# Substitutions in a minibinder against a transcriptional regulator

A histidine stood out on the target helix at the center of this site, offering a ring that can both pack against other side chains and form hydrogen bonds. The target was a transcriptional regulator, possibly one domain of it, and the binder was a helical protein of 92 residues. Nothing was measured: all structures and outcomes here came from computational prediction.

Target sequence: MKLGKEDIPKLEQFFRNYEDMKGQLLYRRYELLYQPQDTNTGGGKSNLPSSPVENEIIELHKDDKYRNLQATITAVEDVYRNATPEQKAIIEYRYWEKDLLIYEWEDIAHELTKRREDDKMISQHSAIRMRNQIMRDVAKRIGWIYFD

Starting binder: SNNEAQRAETEELAKETIDLAYELIDKGEYTEENLEKVEKAFEKFNKKAEKFLDMPPSSPEAQEALDDAFDIKSAYWTLEEKVEAAQKEAAQ

In silico complex, binder last:
């Protein structure tokens, strides 16, 4: 089975913890780049030009935790950027606490219905299926499930 | 083509299965018997969709069938949670 019952809550955690993951990325960058004692073991001066930016990129790309955090953060941002207005609203209310009174699926569906320009109602089940699509989209972007 | 007809048939079966699950959820009929009805409908979907589910995951038909399967499972898990809650409440 390619997505299981437990996969949905795990994928939701990437959205719910988005700000925390950005904080972890910044802290990991500090850990990787801070070396209070220089590890200059060769002694010799290098005459080859190098920039602090090139050295930083090299060090960060060596680290699995940094790469995984960055990839996950980017996937969440890409999903949100490309989301429909309804999907954006779901992410904002359900995971980013846009309004503490709008969290349960009934309340989210009501808010989505209010935003429509026609008389159609969005059921809570339709909102949940939109959430399923958000989770499939982020799973595909982070390589959770590859079918391509 | 034959694949188009078979895909349309599996799509319809998926819609019917999803609608069954959500109808039971909306009616508040949170019983093990009703959970089994959805389970059996899903088994029928899986059997009918087997050809597409066995295709390379990169194919559009396989992706559509997998999305259908996931939406059925999502509805099933929602009903399952409500059945479990109803059983817990009845036991108190």
């Amino acid at each position: 089975m390619k997505l299981g019952k437990e996969d949905i809550p795990k994928l939701e955690q990437f959205f719910r913890n988005y700000e925390d993951m950005k904080g972890q990325l910044l802290y990991r960058r500090y850990e990787l780049l801070y070396q209070p004692q220089d590890t200059n073991t060769g002694g010799g001066k290098s005459n080859l030009p190098s920039s602090p930016v090139e050295n930083e990129i090299i060090e960060l790309h060596k680290d699995d935790k940094y790469r995984n955090l960055q990839a996950t953060i980017t996937a969440v941002e890409d999903v949100y950027r490309n989301a429909t207005p309804e999907q954006k609203a779901i992410i904002e209310y359900r995971y980013w606490e846009k309004d503490l009174l709008i969290y349960e699926w009934e309340d989210i569906a009501h808010e989505l219905t209010k935003r429509r320009e026609d008389d159609k109602m969005i059921s809570q089940h339709s909102a949940i299926r939109m959430r399923n699509q958000i989770m499939r989209d982020v799973a595909k972007r982070i390589g959770w499930i590859y079918f391509d | 083509s034959n694949n188009e007809a078979q895909r349309a048939e599996t799509e319809e079966l998926a819609k019917e299965t999803i609608d069954l699950a959500y109808e039971l959820i909306d009616k508040g009929e949170y019983t093990e018997e009703n959970l089994e009805k959805v389970e059996k409908a899903f088994e029928k979907f899986n059997k009918k969709a087997e050809k597409f589910l066995d295709m390379p995951p990169s194919s559009p038909e396989a992706q559509e069938a997998l999305d259908d399967a996931f939406d059925i499972k999502s509805a099933y898990w929602t009903l399952e949670e409500k059945v479990e809650a109803a059983q817990k409440e009845a036991a108190q």

In the starting model, Tyr22 and Asp26 on binder helix 1 met that histidine, His125. Binder helix 3 lay against the target's Asn132, Arg136 and N-terminal segment. Each design was made from, and compared with, the best one so far, called the parent.

## 1. Leu66Phe and Asp67Pro

On binder helix 3, Leu66 rested against target Lys2, while Asp67 lay against target Arg136 and formed a salt bridge with it. Replacing them with phenylalanine and proline was predicted to be damaging. The variant could not be placed reliably on the target. Proline removes the charge and tends to break helices, a plausible cause, although the bulkier Phe66 may have contributed.

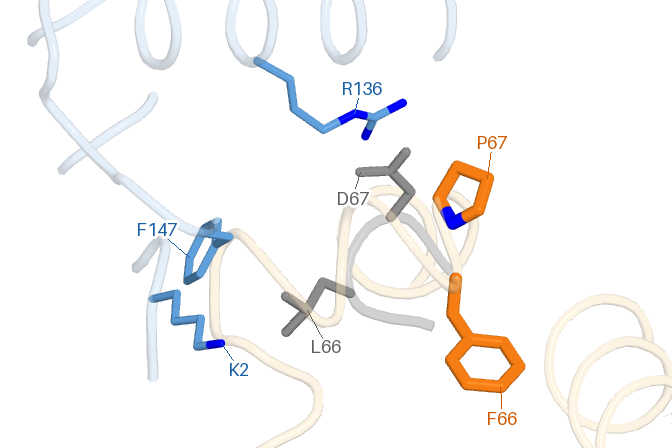
Leu66Phe and Asp67Pro on the parent's pose, with old side chains gray, new ones orange, and target Lys2, Arg136 and Phe147 blue. The close-ups each come from a single predicted structure, whose polar contacts are dashed; the description keeps to bonds found in a majority of the models.

## 2. Ser58Val

Ser58, a binder loop residue with no lasting target contact, became valine. The substitution was predicted to be tolerated, with no clear gain, so the parent stayed. Valine did not engage the target either, which probably explains why trading a hydroxyl for a branched hydrophobic group mattered so little.

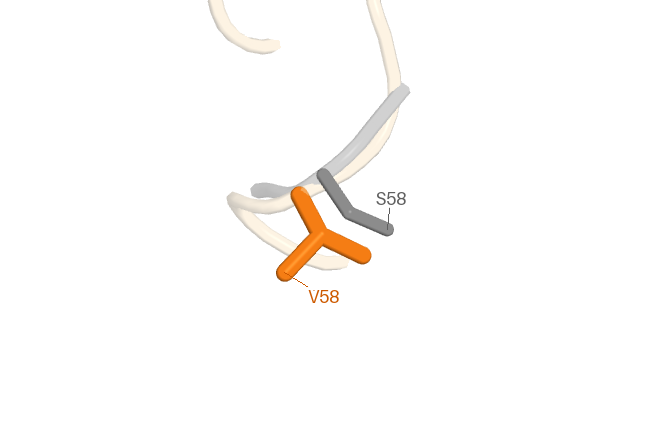
Ser58Val, with the parent laid onto the new pose and no target residue near enough to draw.

## 3. Pro57Tyr and Glu80Tyr

Tyrosines replaced loop residue Pro57, which had no consistent target contact, and helix 3 residue Glu80, which formed a salt bridge with target Lys5. Predicted binding was weaker, and no dependable complex emerged. Losing the charge pair or loosening the loop could each account for this.

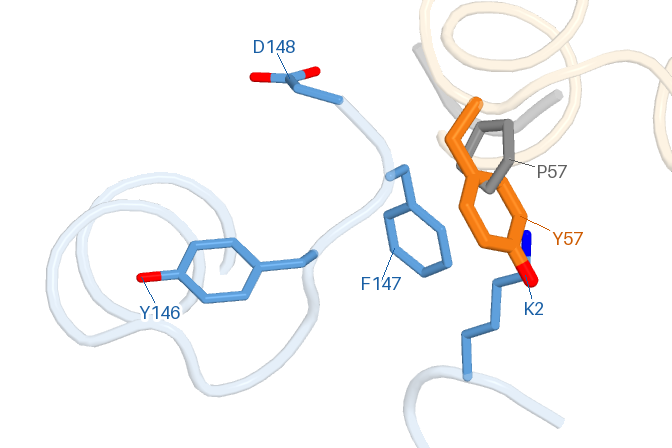
Pro57Tyr on the parent's pose, near target Lys2, Tyr146, Phe147 and Asp148.

## 4. Tyr22Lys

The ring of binder Tyr22, on helix 1, leaned against target His125. With lysine in its place, the design underperformed in silico, and its position on the target was uncertain. Lysine lacks a flat packing surface and brings positive charge toward an arginine-rich helix, so it probably suited this patch poorly.

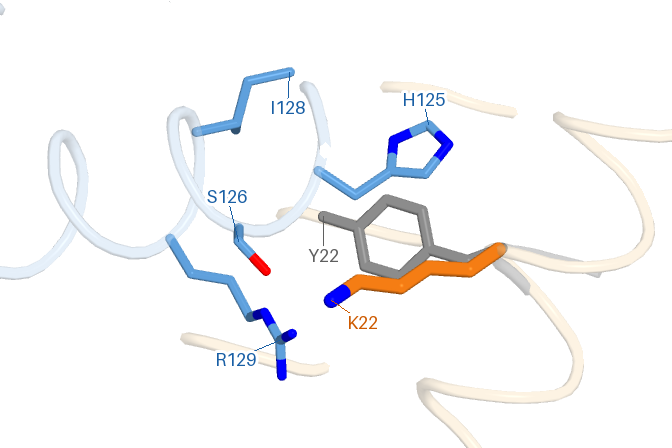
Tyr22Lys on the parent's pose, beside target His125, Ser126, Ile128 and Arg129.

## 5. Trp77Glu

Trp77 on binder helix 3 covered target Gly4 and Lys5. Its replacement by glutamate was computed to be unfavorable, leaving no trustworthy binding mode. An acid might seem a natural partner for lysine, but glycine leaves the backbone exposed, and a broad ring probably covers that surface better.

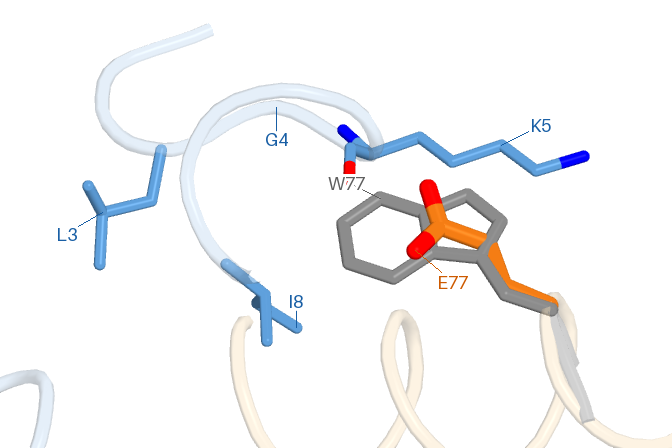
Trp77Glu on the parent's pose, with target Leu3, Gly4, Lys5 and Ile8.

## 6. Pro57Ile

Binder Pro57, in the loop and without a regular target partner, was changed to isoleucine. The design was inferior by the score and could not be docked with confidence. Contacts did not explain this. Since both designs lacking this proline fell behind, its rigid ring may have helped to shape the loop leading into helix 3.

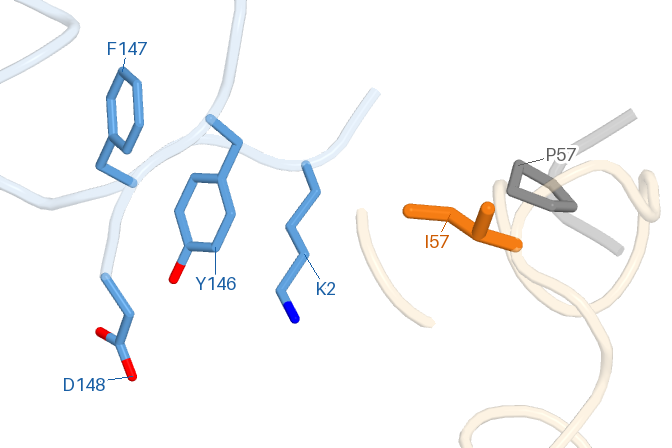
Pro57Ile, with target Lys2, Tyr146, Phe147 and Asp148.

## 7. Lys15Glu

Lys15 on binder helix 1 had no persistent contact with the target. Reversing its charge with glutamate was predicted to be advantageous, and this design became the parent.

Glu15 only grazed target Arg129, but contacts shifted along the helix. Binder Ile18 now packed against target His125, Asp19 hydrogen-bonded to that histidine in place of Asp26, and Tyr22 also reached target Ile128. Removing a positive charge near the arginine may have let helix 1 settle more closely.

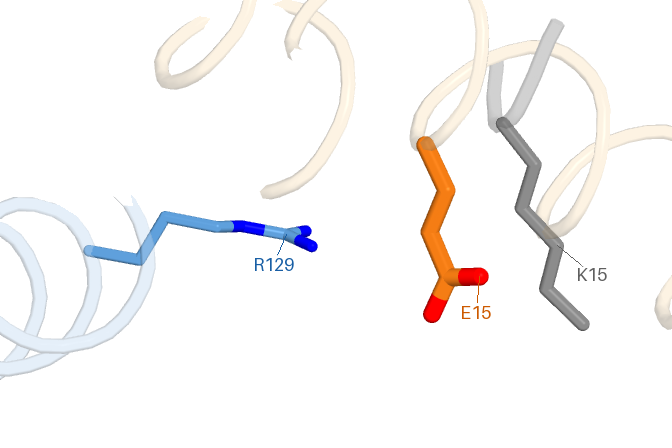
Lys15Glu beside target Arg129.

## 8. Asp67Glu

Binder Asp67, packed and salt-bridged against target Arg136, was lengthened by one methylene to glutamate. Predicted binding was weaker than for the new parent. Glu67 still lay against the arginine, but the salt bridge was gone, suggesting that the placement of the carboxylate mattered as well as its charge.

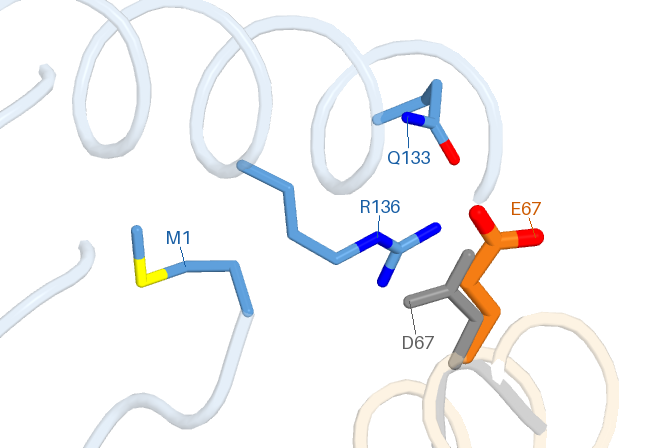
Asp67Glu, with target Met1, Gln133 and Arg136.

## 9. Asp26Tyr and Asp67Val

Binder Asp26, now just brushing target Gln124, became tyrosine, and Asp67, the partner of target Arg136, became valine. Together they were computed to be strongly unfavorable, and the model found no convincing arrangement. Valine cannot form a salt bridge and sits poorly in helices, but its effect could not be separated from that of Tyr26.

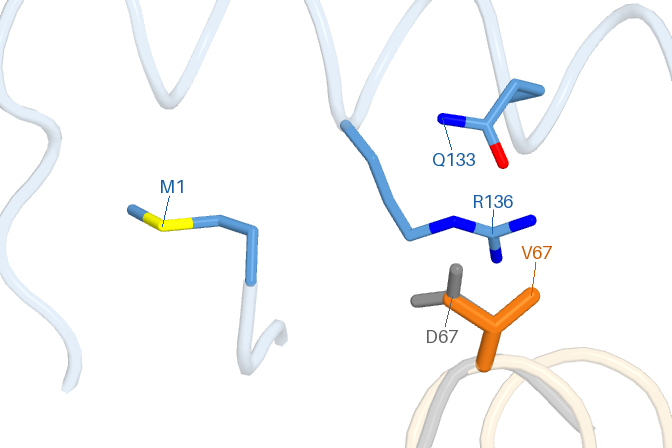
Asp67Val on the parent's pose, facing target Met1, Gln133 and Arg136.

## 10. Tyr22Lys and Trp77Phe

Lysine replaced binder Tyr22, which contacted target His125 and Ile128, and phenylalanine replaced Trp77, which lay over target Gly4 and Lys5. This design underperformed badly in silico, with no reliable placement. Tyr22Lys had already been unfavorable alone, so whether a smaller ring could serve at position 77 remained open.

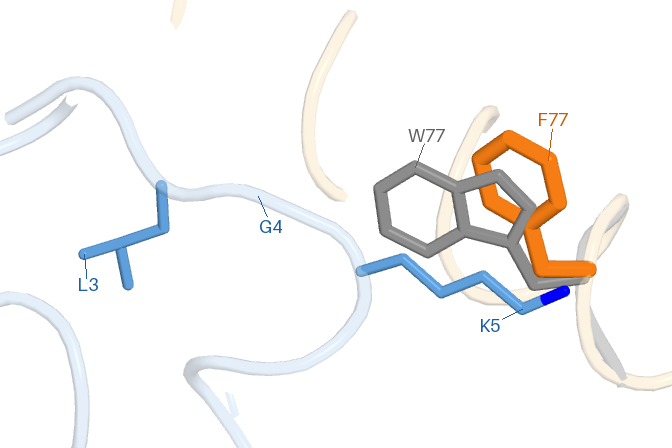
Trp77Phe on the parent's pose, against target Leu3, Gly4 and Lys5.

## 11. Asp67Glu and Asp71Glu

Two aspartates on binder helix 3 became glutamates. Asp67 paired with target Arg136, while Asp71 bridged target Arg129 and Arg136 and hydrogen-bonded to Asn132. The combination was predicted to be severely damaging, and the complex became uncertain. Charge was unchanged, so the longer side chains probably fitted this polar network poorly. The drop exceeded that for Asp67Glu alone, suggesting an added cost at position 71.

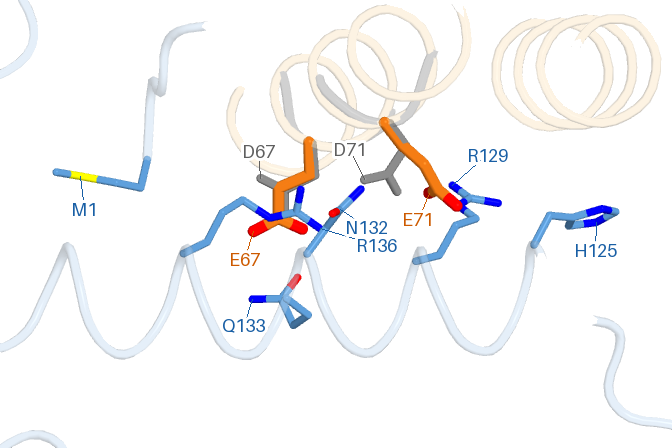
Asp67Glu and Asp71Glu on the parent's pose, with target residues including Arg129, Asn132 and Arg136.

## 12. Ser74Asn and Glu81Asp

On binder helix 3, Ser74 lightly touched target Arg131 and Asn132, and Glu81 made glancing contact with target Lys5. With asparagine and aspartate in their places, predicted binding was much stronger, and both were carried forward.

Asp81 formed a salt bridge with Lys5, while Asn74 skimmed target Ile8, Ile128, Arg131 and Asn132. The shorter acid may have met the lysine at a better angle, and the amide may have filled space left by serine. This comparison alone could not divide the credit.

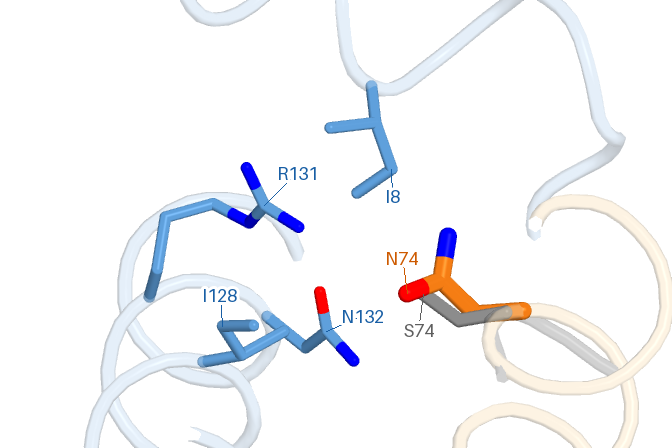
Ser74Asn among target Ile8, Ile128, Arg131 and Asn132.

## 13. Asp19Leu and Asp67Phe

Leucine replaced binder Asp19, which packed against and hydrogen-bonded to target His125, and phenylalanine replaced Asp67 opposite target Arg136. The result was far inferior by the score and had no well-defined binding mode. Neither hydrophobic side chain could reproduce the earlier polar bond, and either loss may have been responsible.

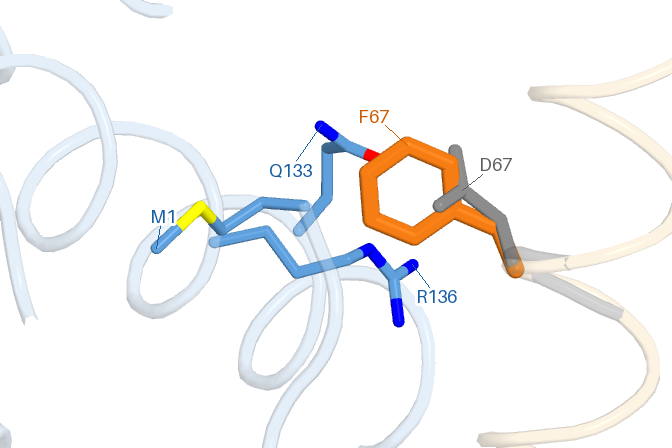
Asp67Phe on the parent's pose, near target Met1, Gln133 and Arg136.

## 14. Glu15Asp and Asp19Glu

Two acids on binder helix 1 exchanged lengths. In the parent, Glu15 by now formed a salt bridge with target Arg129, and both it and Asp19 hydrogen-bonded to target His125. The exchange was computed to be favorable and gave the next parent.

Asp15 kept the interactions of Glu15. Glu19 lay against the histidine without the hydrogen bond, and binder Asp26 gained a hydrogen bond to target Gln124. The pair may have adjusted how helix 1 sat along the target.

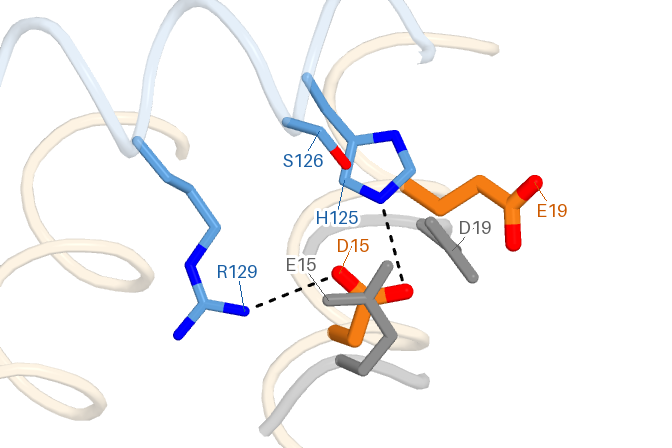
Glu15Asp and Asp19Glu, with target His125, Ser126 and Arg129.

## 15. Glu19Asp

Binder Glu19, resting against target His125, was shortened to aspartate while Asp15 remained. Predicted binding was much weaker, so Glu19 was retained. Asp19 regained its hydrogen bond to the histidine, but binder Asp26 lost its bond to target Gln124. Aspartate had served in earlier parents alongside Glu15, so the preferred length at position 19 may have depended on position 15.

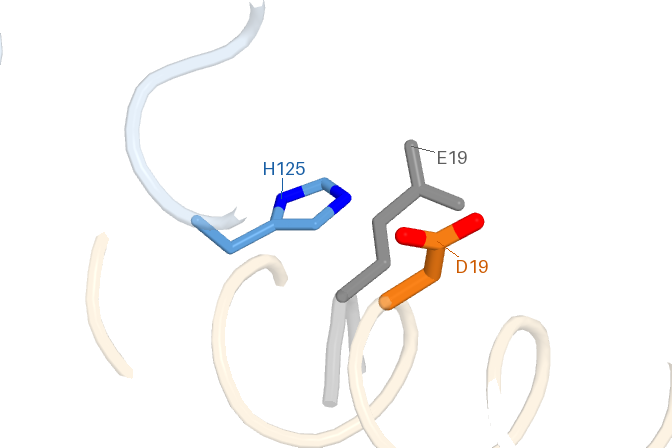
Glu19Asp beside target His125.

## 16. Asn74Ser

Binder Asn74, which in this parent hydrogen-bonded to target Arg131, was returned to serine. The design underperformed in silico. Ser74 lost that bond and only brushed target Asn132, presumably for lack of reach. This single substitution supported a contribution from asparagine itself, although Asp81 was never tested alone.

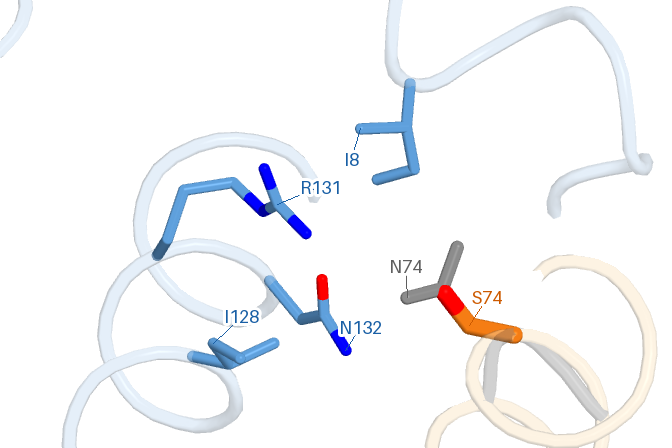
Asn74Ser, with target Ile8, Ile128, Arg131 and Asn132.

## What the predictions favored

Design 14 was the best overall and far superior to the start by the score. It carried Lys15Asp, Asp19Glu, Ser74Asn and Glu81Asp, and its interface was modelled with confidence.

Final binder: SNNEAQRAETEELADETIELAYELIDKGEYTEENLEKVEKAFEKFNKKAEKFLDMPPSSPEAQEALDDAFDIKNAYWTLEDKVEAAQKEAAQ

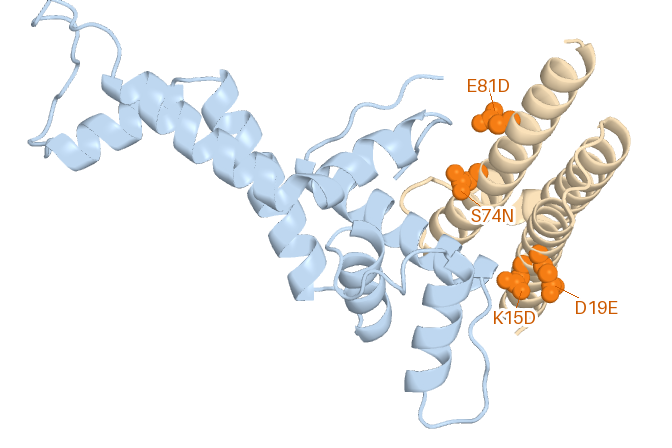
The final complex, with the target pale blue, the binder pale orange, and side chains that differ from the start as orange spheres.

The predictions favored acids of particular lengths opposite the target's basic residues. Binder Asp15, Asp68 and Asp71 paired with target Arg129, binder Asp67 and Asp71 with target Arg136, and binder Asp81 with target Lys5. Aspartate was preferred at 67 and probably 71, whereas position 19 favored glutamate when 15 was aspartate. Binder Asn74 and Asp26 added hydrogen bonds to target Arg131 and Gln124, although Asp26 also sat near the like charge of target Glu106.

Large rings and hydrophobic side chains supplied the packing. Binder Ile18 and Tyr22 lay against target His125, Phe70 against target Leu3, Ile8 and Asn132, and Trp77 over target Gly4 and Lys5. Ile18, Asp68 and Phe70 were never varied, so their roles rested on modelled contacts alone.

The predictions argued against lysine at binder positions 15 or 22, glutamate at 77, aspartate at both 15 and 19, and replacing loop residue Pro57. Every design that altered Asp67 fell behind its parent, even when the charge was preserved.